# Side-chain replacements in a nanobody against an archaeal DUF91 protein

The target is a DUF91 domain-containing protein from Archaea, and the sequence used here may represent just one domain of it.

Target sequence: MNREKELLYRFIATKRIRGKWMREVPINRLNGKDPWENCLGFRIDAVCIALDGTLWLIEVKRELTRELLGQILTDSYLVHSKHRKAVIVDEVDQQMEEIFRHFDIEVFEV

Starting nanobody (VHH): EVQLVESGGGVVQPGGSLRLSCVASRITITNTPMAWYRQTPGNQRDWLATIYGPTFTVYADSVKGRFTVSRDNAKNTVYLQMNSLRPEDTALYYCRDRTNDYWGQGTLVTVSS

Residues are numbered sequentially along each chain, not by an antibody scheme. The site on the target includes strand residues K20, M22 and I49, a helical stretch from R29 to N31, and loops around G53 and K82. Structures and outcomes alike are computed rather than measured, so read every effect on binding as a prediction.

The starting nanobody uses its framework as well as its CDR loops. Framework residues W47 and V58 lie against target K20 and I49, while binder D61 forms a salt bridge with K20. CDR2 covers the helical stretch and neighboring strand residues, and CDR3 meets target K82. Each round makes one replacement in the working design, meaning the best design so far, and is judged against it.

## Round 1: T99P

Proline replaces T99, a CDR3 residue that only grazes target H80 and S81. The change is predicted to diminish binding sharply, and T99 stays.

The variant cannot be placed reliably on the target. Proline restricts the backbone and removes an amide hydrogen, so it may distort the loop just where binder R98 hydrogen-bonds to target K82.

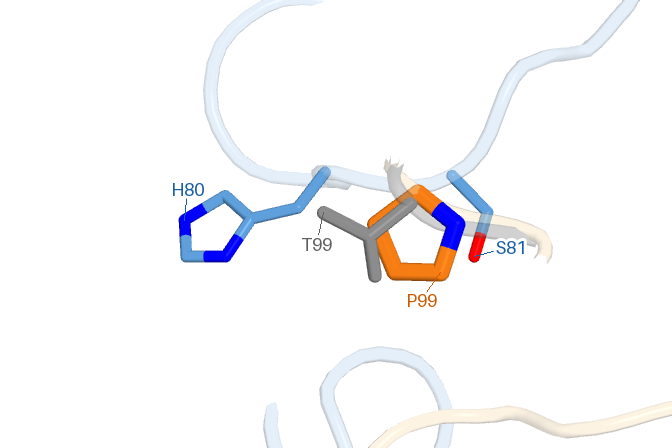
T99P laid onto the earlier design's pose, with the old side chain gray, the new one orange, and target H80 and S81 blue. Only one of the repeated predictions is pictured each time, with dashes for its possible hydrogen bonds; the description keeps to bonds found in a majority of the models.

## Round 2: D101E

In CDR3, D101 rests against target K82 and forms a salt bridge with it. Glutamate keeps the charge and adds a methylene. Predicted binding is essentially unchanged, so the working design keeps D101.

E101 still touches K82, but the salt bridge is gone. Binder R98 also trades a hydrogen bond to the backbone of K82 for one to the backbone of target G53. Either the salt bridge contributes little or this rearrangement offsets its loss.

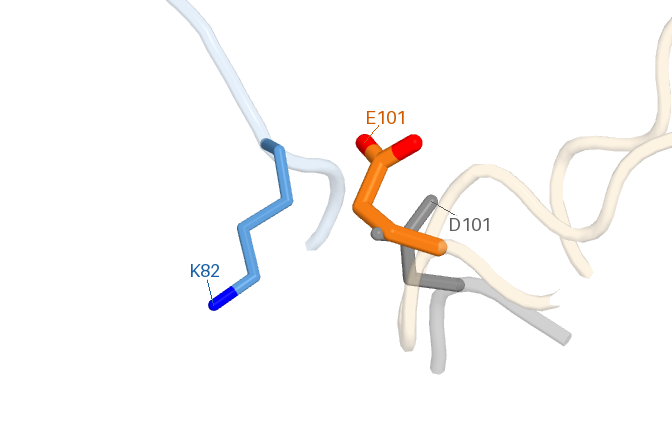
D101E beside target K82.

## Round 3: F56Y

The ring of F56 in CDR2 lies against target M22 and R29, and tyrosine adds a hydroxyl to its tip. This variant is expected to be a much weaker binder and is dropped.

No dependable bound structure emerges. The hydroxyl may lack room or a hydrogen-bonding partner, though there are no contacts to confirm this.

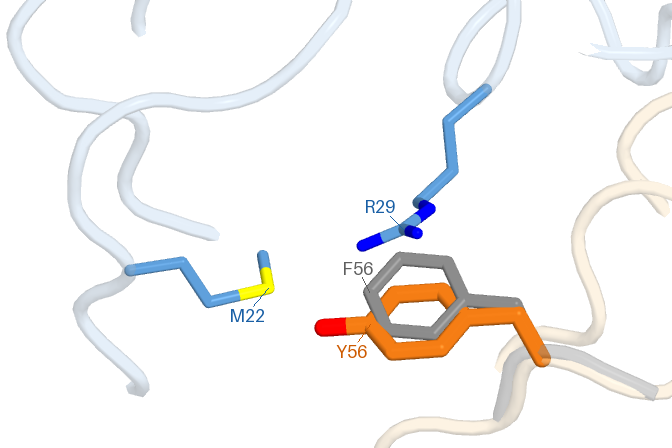
F56Y laid onto the earlier design's pose, near target M22 and R29.

## Round 4: R98G

Binder R98 pairs its backbone with that of target K82 and makes a further hydrogen bond to the K82 backbone. Glycine removes the side chain altogether. By the model, the result is less likely to bind, and R98 is retained.

The backbone pairing survives, but the additional bond does not. A side chain here probably helps by filling space against the target, and glycine may also leave CDR3 too flexible.

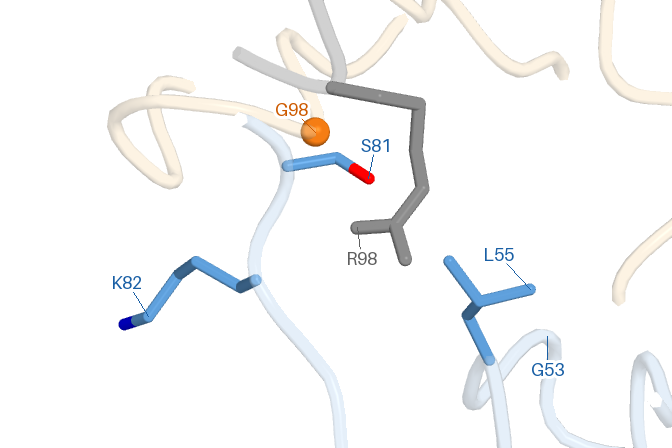
R98G with target G53, L55, S81 and K82.

## Round 5: D101H

Histidine puts a mostly neutral ring in place of binder D101, the salt-bridge partner of target K82. The replacement is predicted to diminish binding greatly and is not kept.

The model finds no convincing placement for the variant. Losing the negative charge may contribute, but glutamate gave up the salt bridge without a predicted cost, so that bond alone is an unlikely explanation.

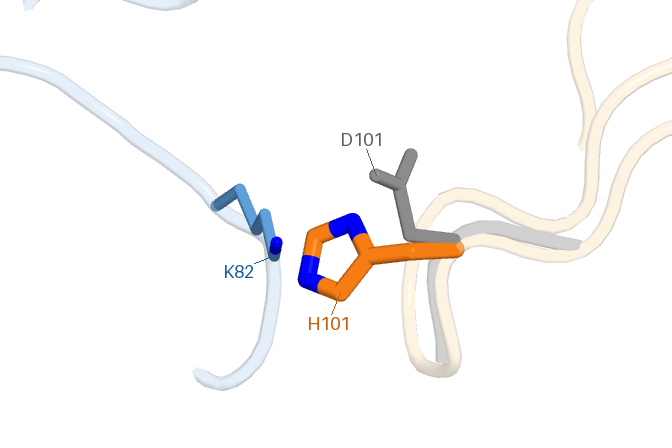
D101H superimposed on the earlier design's pose, beside target K82.

## Round 6: D101T

The same aspartate facing target K82 now becomes threonine, which is small, neutral and branched. The model makes this variant far less likely to bind, so D101 remains.

Its position on the target is too uncertain to read contacts from. Threonine plausibly offers neither charge attraction to the lysine nor a broad surface to lay against it.

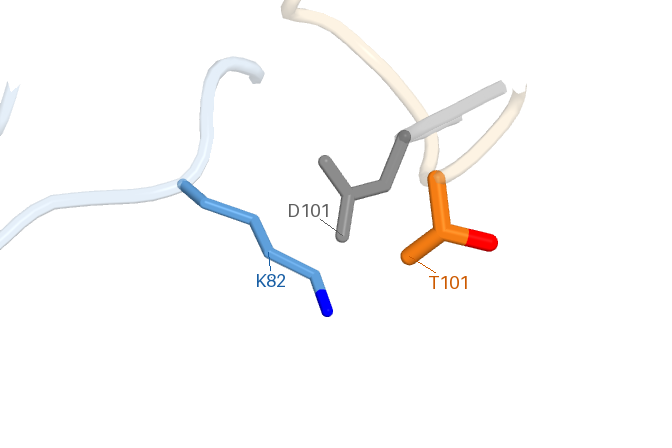
D101T laid onto the earlier design's pose, with target K82.

## Round 7: G53Y

The binder's G53, in CDR2, makes only glancing contact with target G32. Tyrosine introduces a large ring there. A much weaker binder is expected, and the glycine stays.

The complex is no longer modeled with confidence. The ring may crowd the target, or CDR2 may need a backbone shape that glycine adopts most easily.

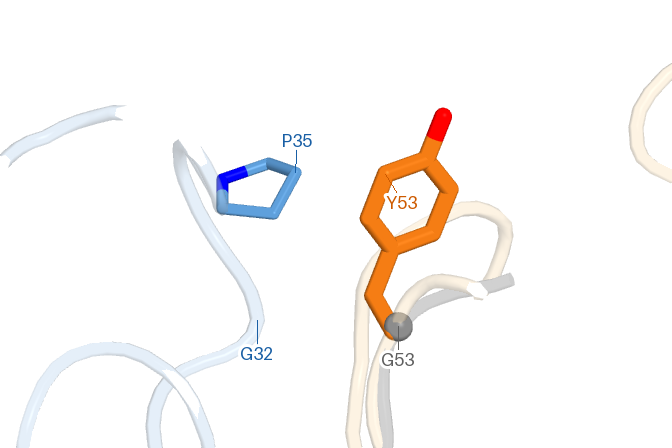
Binder G53Y near target G32 and P35.

## Round 8: F56S

Serine replaces the ring of binder F56, which contacts target M22 and R29, with a short polar group. This is predicted to diminish binding severely, and F56 is kept.

No reliable binding arrangement is found. Serine is probably too small and polar to cover the methionine and the nonpolar stem of the arginine.

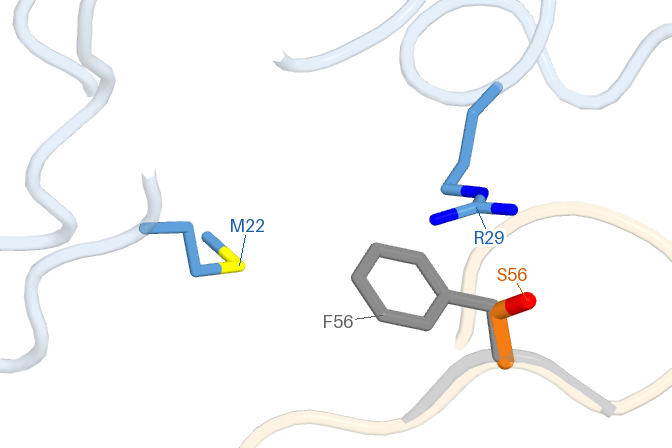
F56S overlaid on the earlier design's pose, with target M22 and R29.

## Round 9: N31E

The binder's N31, in CDR1, brushes the target's N31 and G32. With glutamate in its place, the design is about as likely to bind, by the model, and the replacement is not carried forward.

E31 makes only light contact with target N31 and K33, forming no salt bridge. Elsewhere, binder Y52 gains a backbone pairing with target G32, and binder R98 a hydrogen bond to the backbone of target G53. These bring no evident benefit, and position 31 seems peripheral.

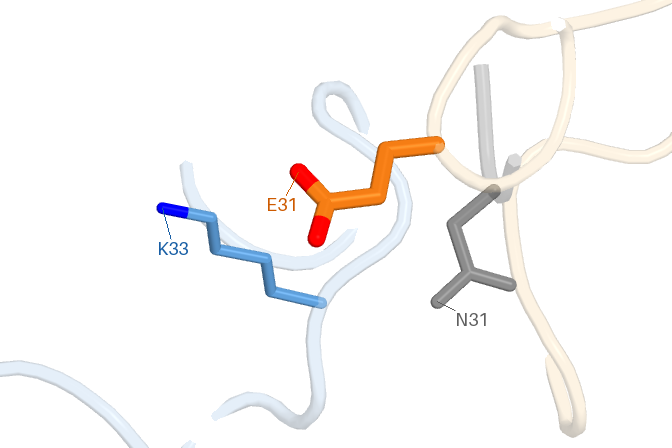
Binder N31E near target K33, with the old binder laid onto the new pose.

## Round 10: T50K

T50 in CDR2 sits just within reach of target I49, and lysine makes it long and positively charged. The variant is expected to be a far weaker binder, so T50 stays.

The model cannot settle on a bound orientation. A likely difficulty is fitting a charged group beside hydrophobic I49, which binder W47, Y52 and V58 already surround.

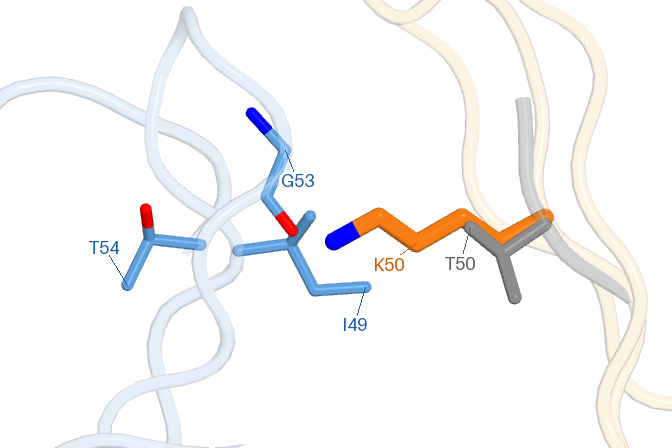
T50K laid onto the earlier design's pose, with target I49, G53 and T54.

## Round 11: R98M

Methionine, flexible and uncharged, replaces binder R98, which hydrogen-bonds to the backbone of target K82. The change is predicted to boost binding, and R98M enters the working design.

M98 keeps the backbone pairing with K82 and loses the additional hydrogen bond, while binder T99 settles against target H80. Glycine lost the same bond and fared worse, which suggests that a long, adaptable side chain matters more here than arginine's charged tip.

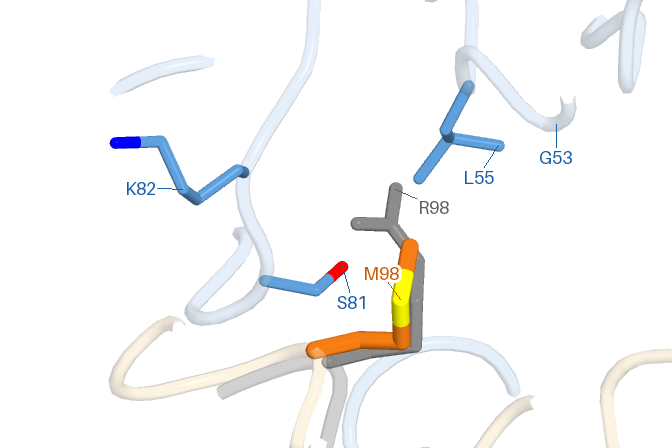
R98M among target G53, L55, S81 and K82.

## Round 12: G53L

Leucine adds a branched hydrophobic side chain at binder G53, which scarcely reaches target G32. By the model, this variant is less likely to bind than the working design, and it is set aside.

Both L53 and binder N31 now press against target G32, so the added contact does not explain the result. Taken with the tyrosine variant, it suggests that this position needs glycine's small size or backbone freedom.

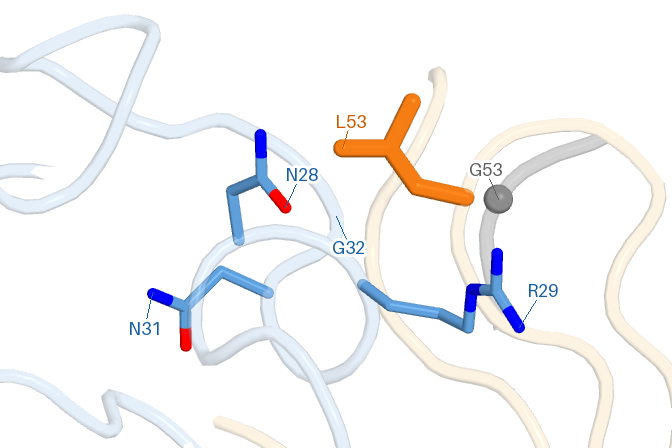
Binder G53L with target N28, R29, N31 and G32.

## Round 13: P33T

In the working design, P33 of CDR1 rests on target S81. Threonine opens the ring and adds a hydroxyl. The result is expected to be a weaker binder, and P33 is retained.

T33 still meets S81, and binder Y52 gains contact with target L55, so the contacts show no obvious loss. Proline may help by holding CDR1 in shape.

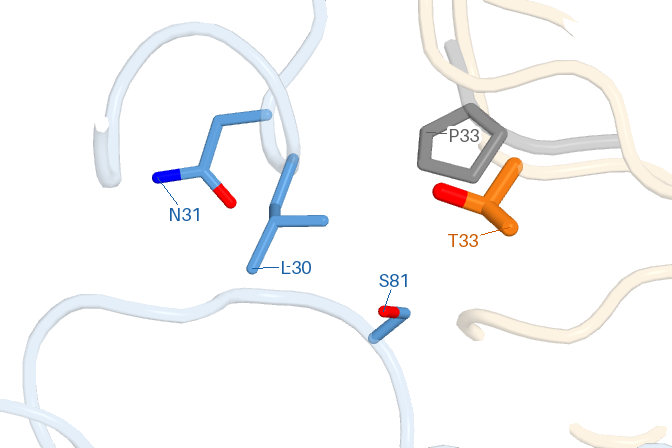
P33T near target L30, N31 and S81.

## Round 14: M98Y

Binder M98, whose backbone pairs with that of target K82, becomes tyrosine. The replacement is predicted to diminish binding, so methionine stays.

Y98 hydrogen-bonds to the backbone of target G53, but the pairing with K82 disappears. Binder W47 also loses contact with target D52, as does binder T99 with target H80. The rigid ring probably shifts CDR3 at a cost that the new bond cannot repay.

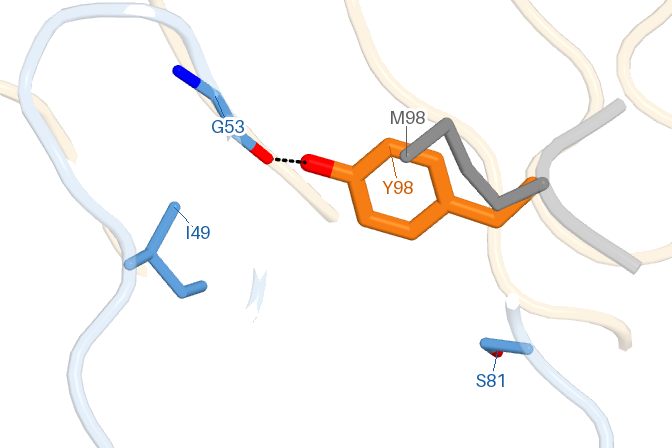
M98Y with target I49, G53 and S81.

## Round 15: F56Q

Glutamine offers a flexible polar chain where binder F56 lies across target M22 and R29. The model finds this variant far less likely to bind, and it is discarded.

Q56 touches R29 but no longer M22. Binder Y37 and W47 gain hydrogen bonds to the backbones of target G53 and L51, respectively. Meanwhile, binder D61 loses its salt bridge to target K20, W47 leaves target D52, and T99 leaves target H80. Together with the tyrosine and serine results, this suggests that a wholly nonpolar ring at 56 helps seat the entire interface.

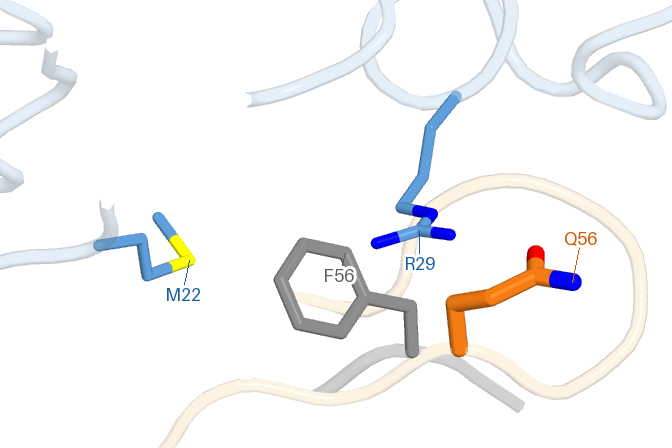
F56Q beside target M22 and R29.

## Round 16: D101Y

Binder D101 still touches target K82 in the working design, though now without a salt bridge. Replacing it with tyrosine is predicted to boost binding, and D101Y is carried forward with R98M.

Y101 lies against K82, and the backbone of binder M98 gains a hydrogen bond to target S81, while binder T99 loses contact with target H80. A broad aromatic face may suit the lysine's hydrocarbon chain and charged end better than threonine or histidine's smaller, more polar ring. Those two were tried alongside R98, however, so the comparison is imperfect.

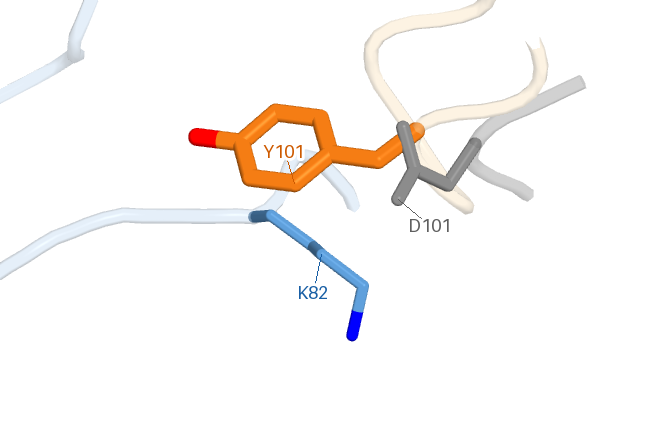
D101Y beside target K82.

## Round 17: Y52F

Y52 in CDR2 contacts target L30 and I49, and phenylalanine removes only its hydroxyl. The variant is expected to be a stronger binder, and Y52F is kept.

F52 touches the same residues. Both are hydrophobic, so the likely benefit is keeping the ring's fit without the cost of partly burying a polar group.

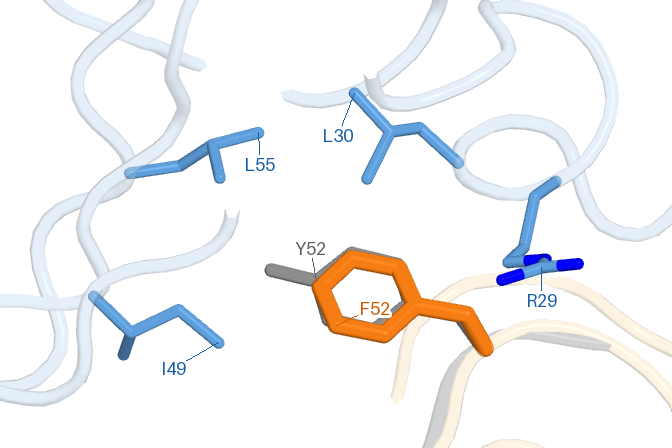
Y52F with target R29, L30, I49 and L55.

## The final design and what the target wants

The best design overall is R98M/D101Y/Y52F. It is expected to be a much stronger binder than the starting nanobody, and its interface is modeled with confidence.

Final sequence: EVQLVESGGGVVQPGGSLRLSCVASRITITNTPMAWYRQTPGNQRDWLATIFGPTFTVYADSVKGRFTVSRDNAKNTVYLQMNSLRPEDTALYYCRDMTNYYWGQGTLVTVSS

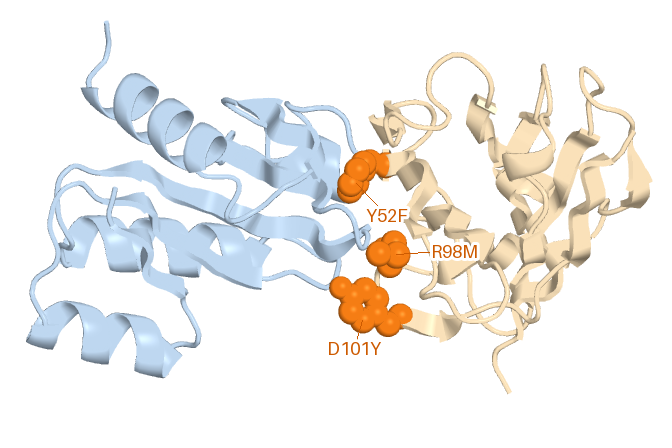
The whole final complex, with the target pale blue, the binder pale orange, and side chains that differ from the start as orange spheres.

In CDR2, the predictions favor nonpolar aromatic rings: F52 against target L30 and I49, and F56 against target R29. In CDR3, they favor a flexible, uncharged methionine at 98 that preserves backbone pairing with target K82, together with a tyrosine at 101 lying against that lysine.

The framework completes the modeled interface. Binder W47 and V58 cover the patch around target K20 and I49, Y37 hydrogen-bonds to the backbone of target D52, and D61 pairs with K20, although binder K64 puts a like charge nearby. None of these positions was varied, so their preferences remain untested.

The predictions also favor keeping binder P33 and G53, probably for loop shape or fit. They argue against lysine at binder position 50, polar groups at 56, glycine or tyrosine at 98, proline at 99 and, at least alongside R98, histidine or threonine at 101. Overall, they favor well-fitted nonpolar surfaces on undisturbed loops over simply adding hydrogen bonds or contacts.